# Side-chain edits in a nanobody against a bacterial UPF0033 protein

The site on this bacterial UPF0033 domain-containing protein posed a mixed chemical problem. An acidic strand lay beside a helix bearing basic side chains, with small nonpolar residues between them, so a binder had to accommodate exposed backbone, opposite charges and hydrophobic surface within one patch.

Target sequence: MASDSEVDVGEMGCGELIITLMRAMKPLKTGQVLKVRALDPGAFADIPAWCKMRGYELLAVPGKGNNDRYYIKKR

Starting nanobody (VHH) sequence: QVQLVESGGGSVQAGGSLRLSCAASGSLSNFLALAWFRQAPGKGREGVAVIQKSTYYADAVKGRFTISQDNAKNTLYLQMNSLKPEDTAMYYCAASRIYDRNNPFLGLEAYDYWGQGTQVTVSS

A model of the two together, with the target as the first chain:
């Protein structure tokens, strides 16, 4: 899946994760996609919740063959 | 947390060369942007060279400076040739977890890891 920007948050969780995602998302324009590598198990709950709160489109989450990638479209 | 330490700065006459090193306390492979910035007295910090997926250079240094890295040594380099007095500045290495294909140098706020700087002075 294509992306315009990427951020590797590693094992960051909770607030640090969200603040880092906010920094990475800020320069993107509407319609651009951020690829996120997030290794913390809590990210699987936190990232979708954050996207819902902000109105971002969550295009993909970790699944079979992908254990750590999220794709988020800025709306 | 990764610490960055610059070395290799000094005084040199115009036309000379210097090679800056930036030693990391851990692996550089986790960063999506590795960069050199510089700041002259009374001026803002400006991008000099960056490695994202490709290398990019400020116009003022193109053809004279080369950024490179050695992942085995966790070290970032800046080879500076044909130095000019205008290159006099404090040079900083920096690292970011962010890649942005539309903004090669990123904003300063995207860099969470900074060295303390090494002074380069180029005399006429």
């Amino acid at each position: 899946m294509a992306s315009d920007s990427e951020v590797d948050v590693g094992e960051m969780g909770c607030g640090e994760l969200i603040i880092t995602l906010m920094r990475a998302m800020k320069p993107l324009k509407t319609g651009q996609v951020l690829k996120v590598r997030a290794l913390d198990p809590g990210a699987f709950a936190d990232i979708p919740a954050w996207c819902k709160m902000r109105g971002y489109e969550l295009l993909a989450v970790p699944g079979k063959g992908n254990n750590d990638r999220y794709y988020i479209k800025k709306r | 947390q990764v610490q960055l330490v610059e070395s290799g700065g000094g005084s040199v006459q115009a036309g000379g060369s210097l090679r800056l090193s930036c030693a990391a306390s851990g692996s550089l492979s986790n960063f999506l942007a590795l960069a050199w910035f510089r700041q002259a007295p009374g001026k803002g910090r400006e991008g000099v060279a960056v490695i994202q997926k490709s290398t990019y250079y400020a116009d003022a240094v193109k053809g004279r400076f080369t950024i490179s890295q050695d992942n085995a040594k966790n070290t970032l380099y800046l080879q500076m040739n044909s130095l000019k007095p205008e290159d006099t500045a404090m040079y900083y290495c920096a690292a970011s977890r962010i890649y942005d294909r539309n903004n090669p140098f990123l904003g300063l706020e995207a860099y969470d890891y900074w060295g303390q700087g090494t002074q380069v002075t180029v005399s006429s």

All structures, and the direction of every change in binding, were computed and were not checked by experiment. Residues are numbered sequentially along each chain, not by an antibody scheme.

In the starting model, Arg97, Tyr99 and Arg101 of the binder's CDR3 loop formed backbone hydrogen bonds with target Asp8, Glu6 and Asp4, respectively. Each candidate was made by editing the incumbent, the best binder so far, and was compared with it.

## 1. Positions 98 and 99

Editing Ile98 to Lys and Tyr99 to Asn was computed to be strongly unfavorable. Ile98 had packed against target Val7 and Ala24, and Tyr99 had lain against target Glu6, but the candidate could not be placed reliably. A charge on the nonpolar patch or the loss of the aromatic ring could have been responsible. The starting design was retained.

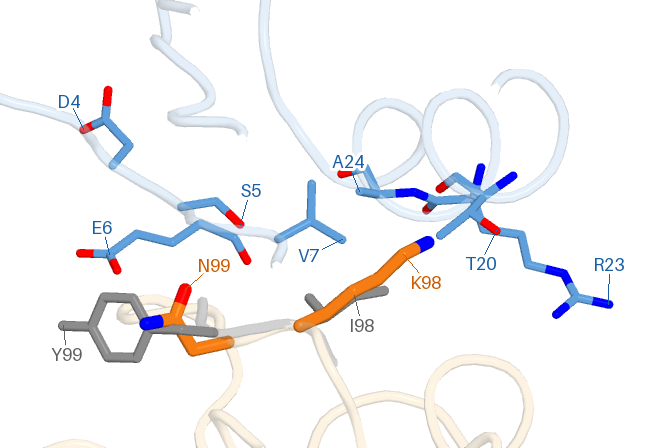
Ile98 to Lys and Tyr99 to Asn are overlaid on the earlier pose, with old side chains gray, new ones orange, and target residues, including Glu6, Val7 and Ala24, blue. Each close-up shows one of several predicted models, with close polar atoms joined by dashes; the text goes by what most predictions agree on, which may be fewer bonds.

## 2. Positions 53 and 97

With Lys53 to Arg and Arg97 to His, predicted affinity decreased sharply. Lys53 had formed a salt bridge with target Glu6, while Arg97 had hydrogen-bonded to target Asp8 and rested against Met12. No dependable complex emerged to show which edit mattered, and both were discarded.

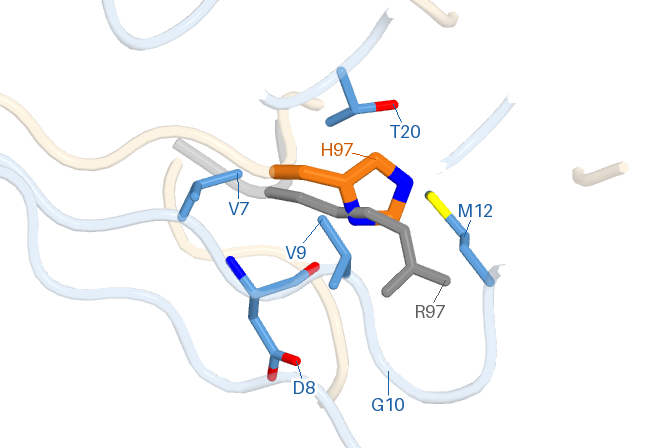
Arg97 to His is shown with target Asp8 and Met12.

## 3. Position 100

Asp100 to Lys was predicted to be very harmful and was dropped. The aspartate had only grazed target Asp4, Ser5 and Pro27, yet the candidate had no well-defined binding mode. Such marginal contacts did not explain so large an effect.

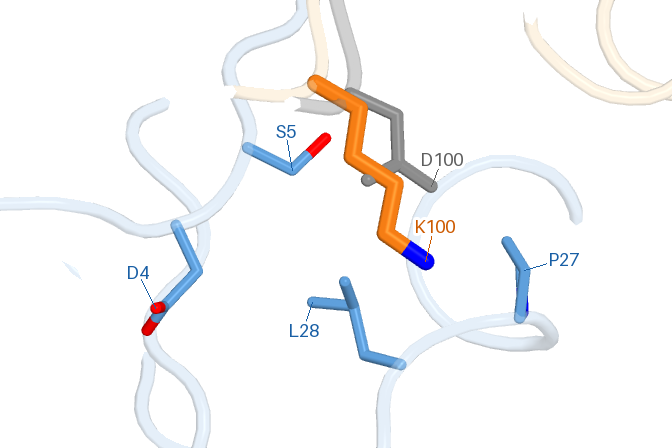
Asp100 to Lys is shown near target Asp4, Ser5 and Pro27.

## 4. Position 112

The Asp112 to Phe candidate outperformed the starting design in silico and became the incumbent. A salt bridge with target Arg23 gave way to packing against Thr20 and Arg23, and binder Glu109 gained a backbone hydrogen bond to that arginine. The ring plausibly suited the threonine's methyl group and the arginine's aliphatic stem, whereas an exposed salt bridge must compete with water.

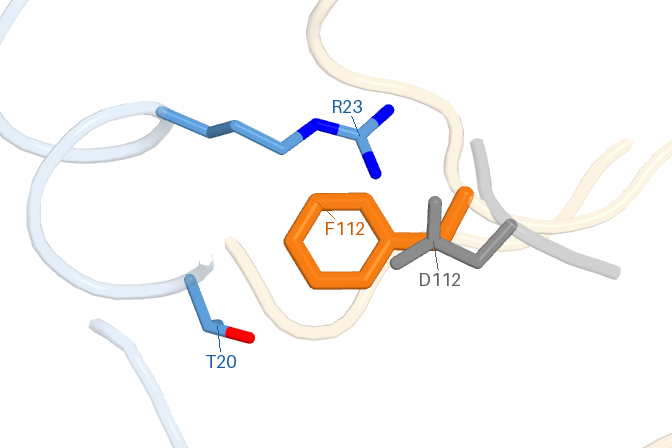
Asp112 to Phe is shown with target Thr20 and Arg23.

## 5. Positions 99 and 112

Combining Tyr99 to Lys with Phe112 to Tyr greatly decreased predicted affinity. Tyr99 had packed against target Glu6, and Phe112 against target Thr20 and Arg23. The candidate's placement was too uncertain to separate the removal of one ring from the addition of a hydroxyl to the other. Neither edit was kept.

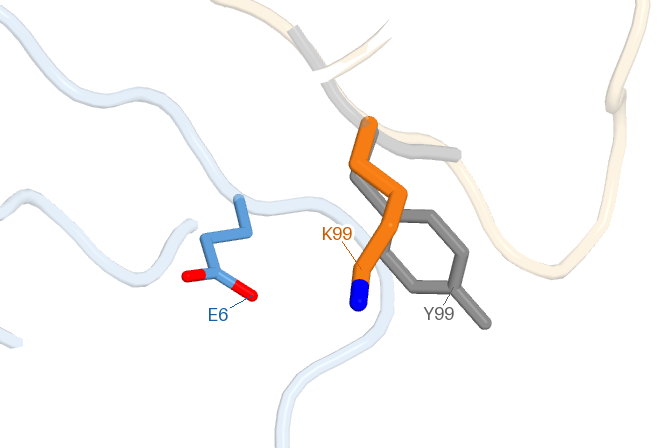
Tyr99 to Lys is shown beside target Glu6.

## 6. Position 100

Asp100 to Asn was computed to be favorable and was carried forward. Where aspartate had merely brushed target Asp4 and Ser5, asparagine settled against Ser5, and binder Glu109 gained a salt bridge with target Lys26. The amide may have helped by preserving the side chain's shape while removing a negative charge near the acidic strand.

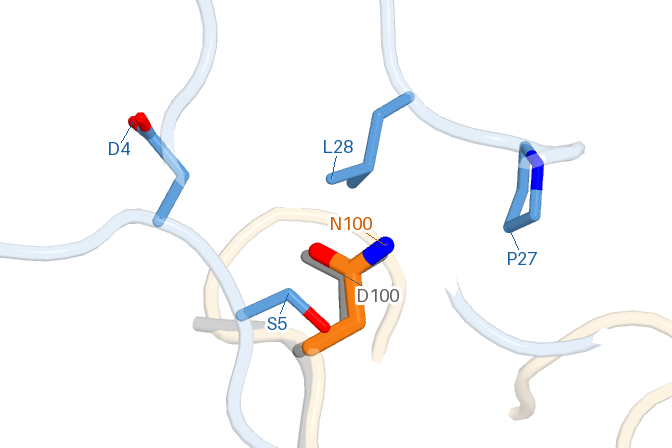
Asp100 to Asn is shown near target Asp4 and Ser5.

## 7. Positions 31 and 112

Predicted affinity increased with Phe31 to Leu and Phe112 to Asp, and both edits entered the incumbent. Neither side chain at position 31 touched the target consistently, although neighboring binder Asn30 now met target Asp8. Asp112 recovered its salt bridge with target Arg23, while binder Glu109 lost its bonds to the helix and binder Arg97 its packing against target Asp8. This exchange of contacts did not clearly explain the gain, and the comparison isolated neither edit.

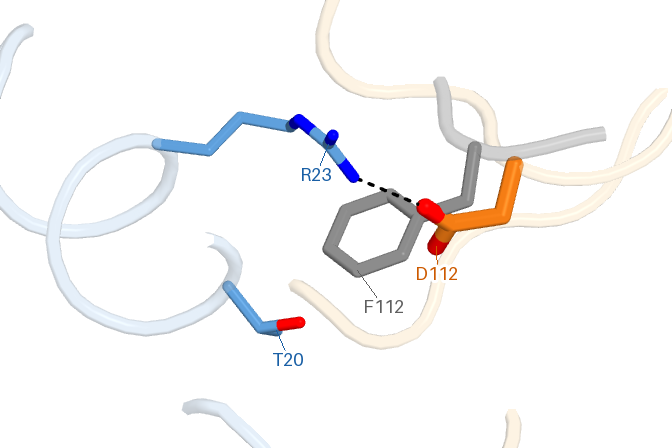
Phe112 to Asp is shown with target Thr20 and Arg23.

## 8. Position 97

Arg97 to His alone was predicted to be harmless but offered no advantage, so arginine stayed. Histidine preserved the hydrogen bonds to the backbone of target Asp8 and the packing against Met12. In this background, those interactions apparently did not require arginine's length or charge.

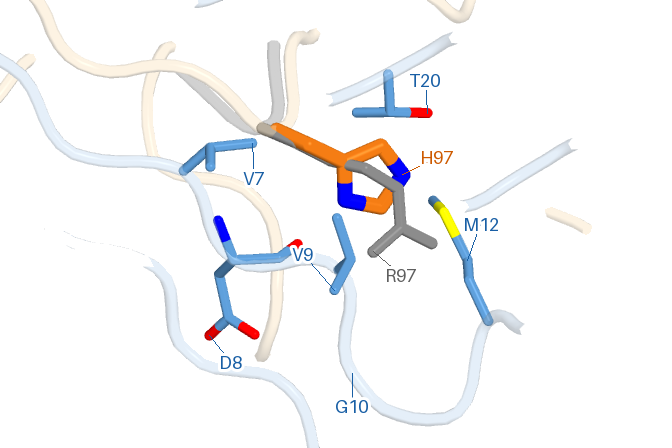
Arg97 to His is shown with target Val7, Asp8 and Met12.

## 9. Position 98

The Ile98 to Val candidate underperformed in silico and was set aside. Isoleucine had spanned Val7 on the target's strand and Ala24 on its helix, whereas valine, one carbon smaller, reached only Val7. Hydrophobic character alone therefore seemed insufficient without the length to bridge both elements.

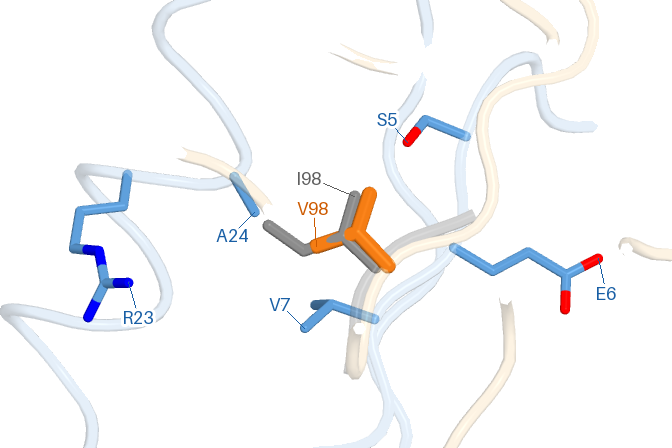
Ile98 to Val is shown with target Val7 and Ala24.

## 10. Positions 102 and 112

Asn102 to Ser together with Asp112 to Asn left predicted affinity essentially unchanged, and the incumbent stood. Position 102 lost its faint contacts with target Asp4 and Gln32, and the salt bridge from position 112 to target Arg23 faded to a glancing touch. Binder Arg101 also lost its salt bridge with target Asp4. Unless the edits offset each other, these ion pairs probably contributed little.

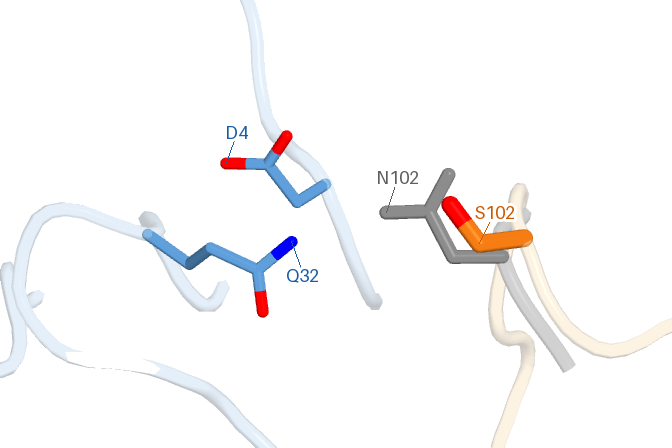
Asn102 to Ser is shown near target Asp4 and Gln32.

## 11. Positions 32 and 100

Leu32 to Val with Asn100 to Gln was computed to be highly unfavorable and was rejected. Leu32 had covered target Glu6, Val7 and Asp8, and Asn100 had rested on target Ser5. Shortening the first side chain or lengthening the second may have disturbed the fit along the strand, but no trustworthy arrangement was obtained to distinguish these possibilities.

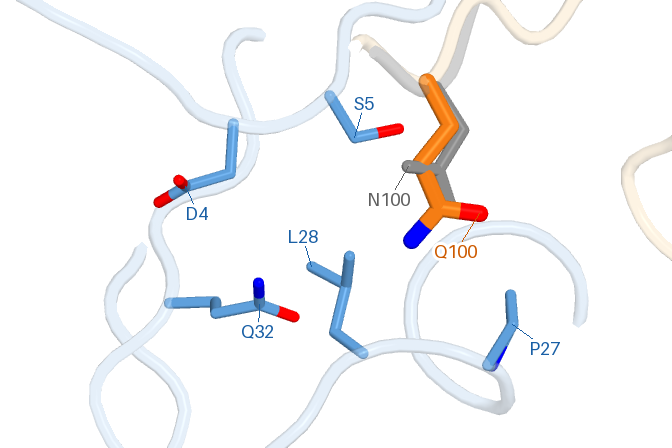
Asn100 to Gln is shown near target Asp4, Ser5 and Gln32.

## 12. Position 100

Asn100 to Ser caused a large decrease in predicted affinity and was not adopted. Serine only skimmed target Asp4 and Ser5, and binder Arg101 no longer packed against Asp4. The smaller side chain may have left this part of the loop poorly supported.

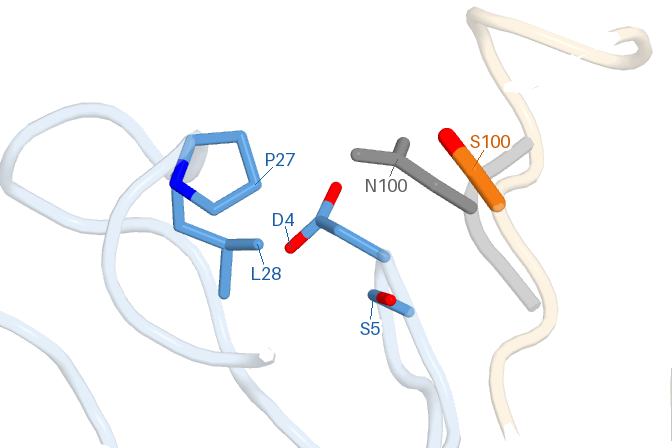
Asn100 to Ser is shown with target Asp4, Ser5 and Pro27.

## 13. Position 112

Asp112 to Glu was computed to be neutral, leaving the incumbent in place. Despite keeping the charge, glutamate made only slight contact with target Arg23 in place of the salt bridge. This again suggested that the ion pair was dispensable.

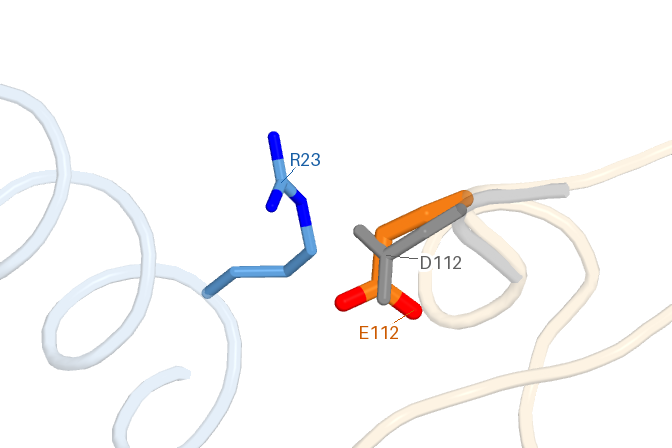
Asp112 to Glu is shown beside target Arg23.

## 14. Position 100

The Asn100 to Thr candidate underperformed by a wide margin in silico, so asparagine remained. Threonine formed a hydrogen bond to target Ser5, but binder Tyr99 lost its packing against that serine, and binder Arg101 lost both its packing and its salt bridge with target Asp4. Branching close to the backbone may have shifted the loop, costing more than the new bond returned.

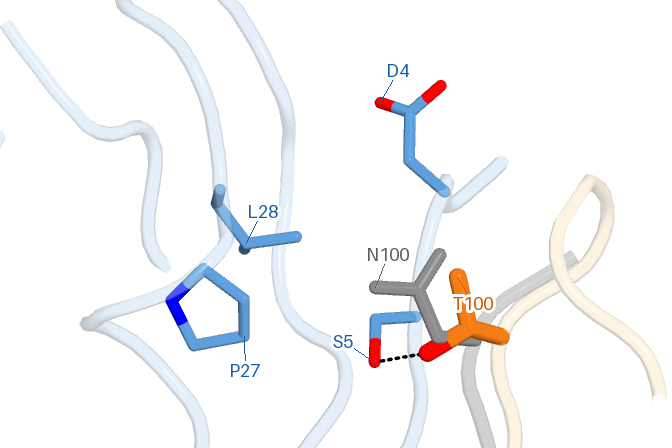
Asn100 to Thr is shown with target Asp4, Ser5 and Leu28.

## 15. Position 32

Leu32 to Ile was predicted to be harmful and was discarded. Both isomers lay against target Glu6, Val7 and Asp8, and binder Ala110 even gained a backbone hydrogen bond to target Arg23. The contacts did not account for the loss, although leucine's shape may have fitted the strand better.

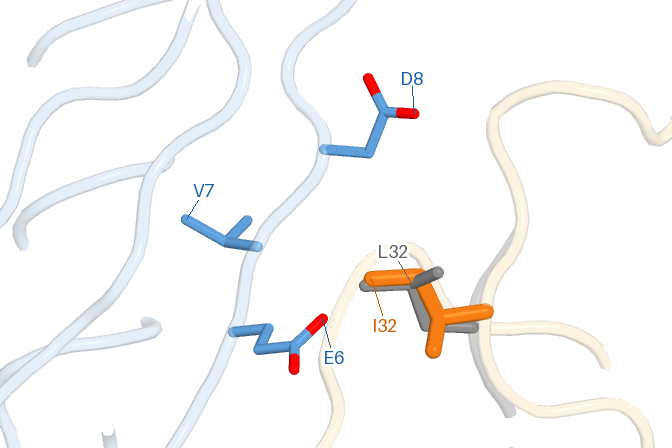
Leu32 to Ile is shown with target Glu6, Val7 and Asp8.

## 16. Positions 53 and 97

Applied to the current incumbent, Lys53 to Arg and Arg97 to His decreased predicted affinity and were not kept. Arg53 maintained the salt bridge with target Glu6, and His97 the contacts with target Asp8 and Met12. Because His97 alone had been neutral in this background, the penalty probably arose from Arg53 or from the combination, for reasons the contacts did not reveal.

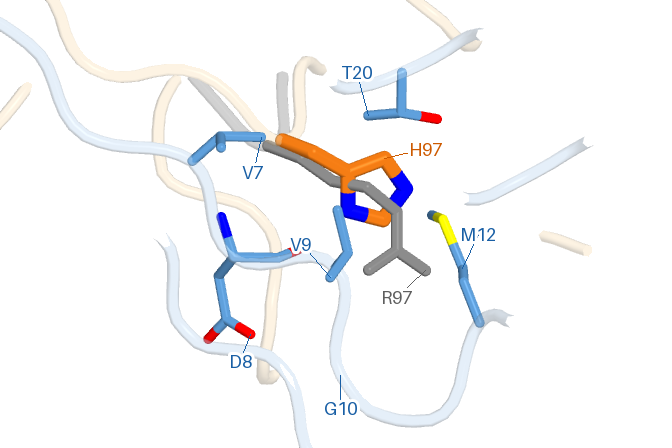
Arg97 to His is shown near target Asp8, Gly10 and Met12.

## 17. Position 112

Asp112 to Phe was again predicted to be helpful and was retained. The ring replaced the salt bridge with packing against target Thr20 and Arg23. Binder Glu109 regained its bonds to target Arg23 and Lys26, and binder Arg97 its packing against target Asp8, suggesting that phenylalanine helped seat the wider loop.

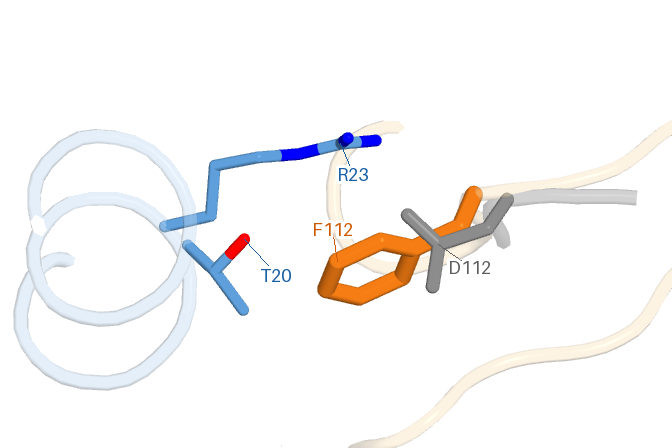
Asp112 to Phe is shown beside target Thr20 and Arg23.

## The final design and the preferences of the site

Candidate 17 was the best design overall. It carried Phe31 to Leu, Asp100 to Asn and Asp112 to Phe, had a confidently modelled interface, and far outperformed the start in silico. It differed from the earlier incumbent, candidate 6, only at position 31, implying that leucine helped there despite making no steady target contact.

Final sequence: QVQLVESGGGSVQAGGSLRLSCAASGSLSNLLALAWFRQAPGKGREGVAVIQKSTYYADAVKGRFTISQDNAKNTLYLQMNSLKPEDTAMYYCAASRIYNRNNPFLGLEAYFYWGQGTQVTVSS

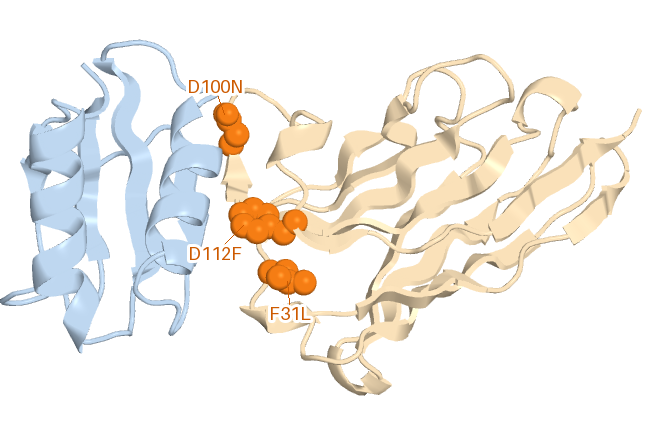
The final complex is shown with the target pale blue, the binder pale orange, and side chains that differ from the start as orange spheres.

The predictions favored a binder that paired its CDR3 backbone at positions 97, 99 and 101 with target Asp8, Glu6 and Asp4, and surrounded that pairing with closely fitted nonpolar side chains. Binder Leu32 covered the strand, Ile98 reached from strand to helix, and Phe112 lay on the helix, where it was preferred to aspartate and accompanied by polar contacts from binder Glu109. Position 100 favored the short, neutral amide of asparagine over every alternative tried. Lysine at 53, facing target Glu6, and tyrosine at 99 appeared worth keeping, although neither was edited alone, while position 97 tolerated histidine as a single edit.

The predictions argued against shortening Ile98, changing the branching of Leu32, or placing lysine, serine or threonine at position 100. Overall, they favored side-chain shape and an undisturbed loop over the gain of any single salt bridge or hydrogen bond.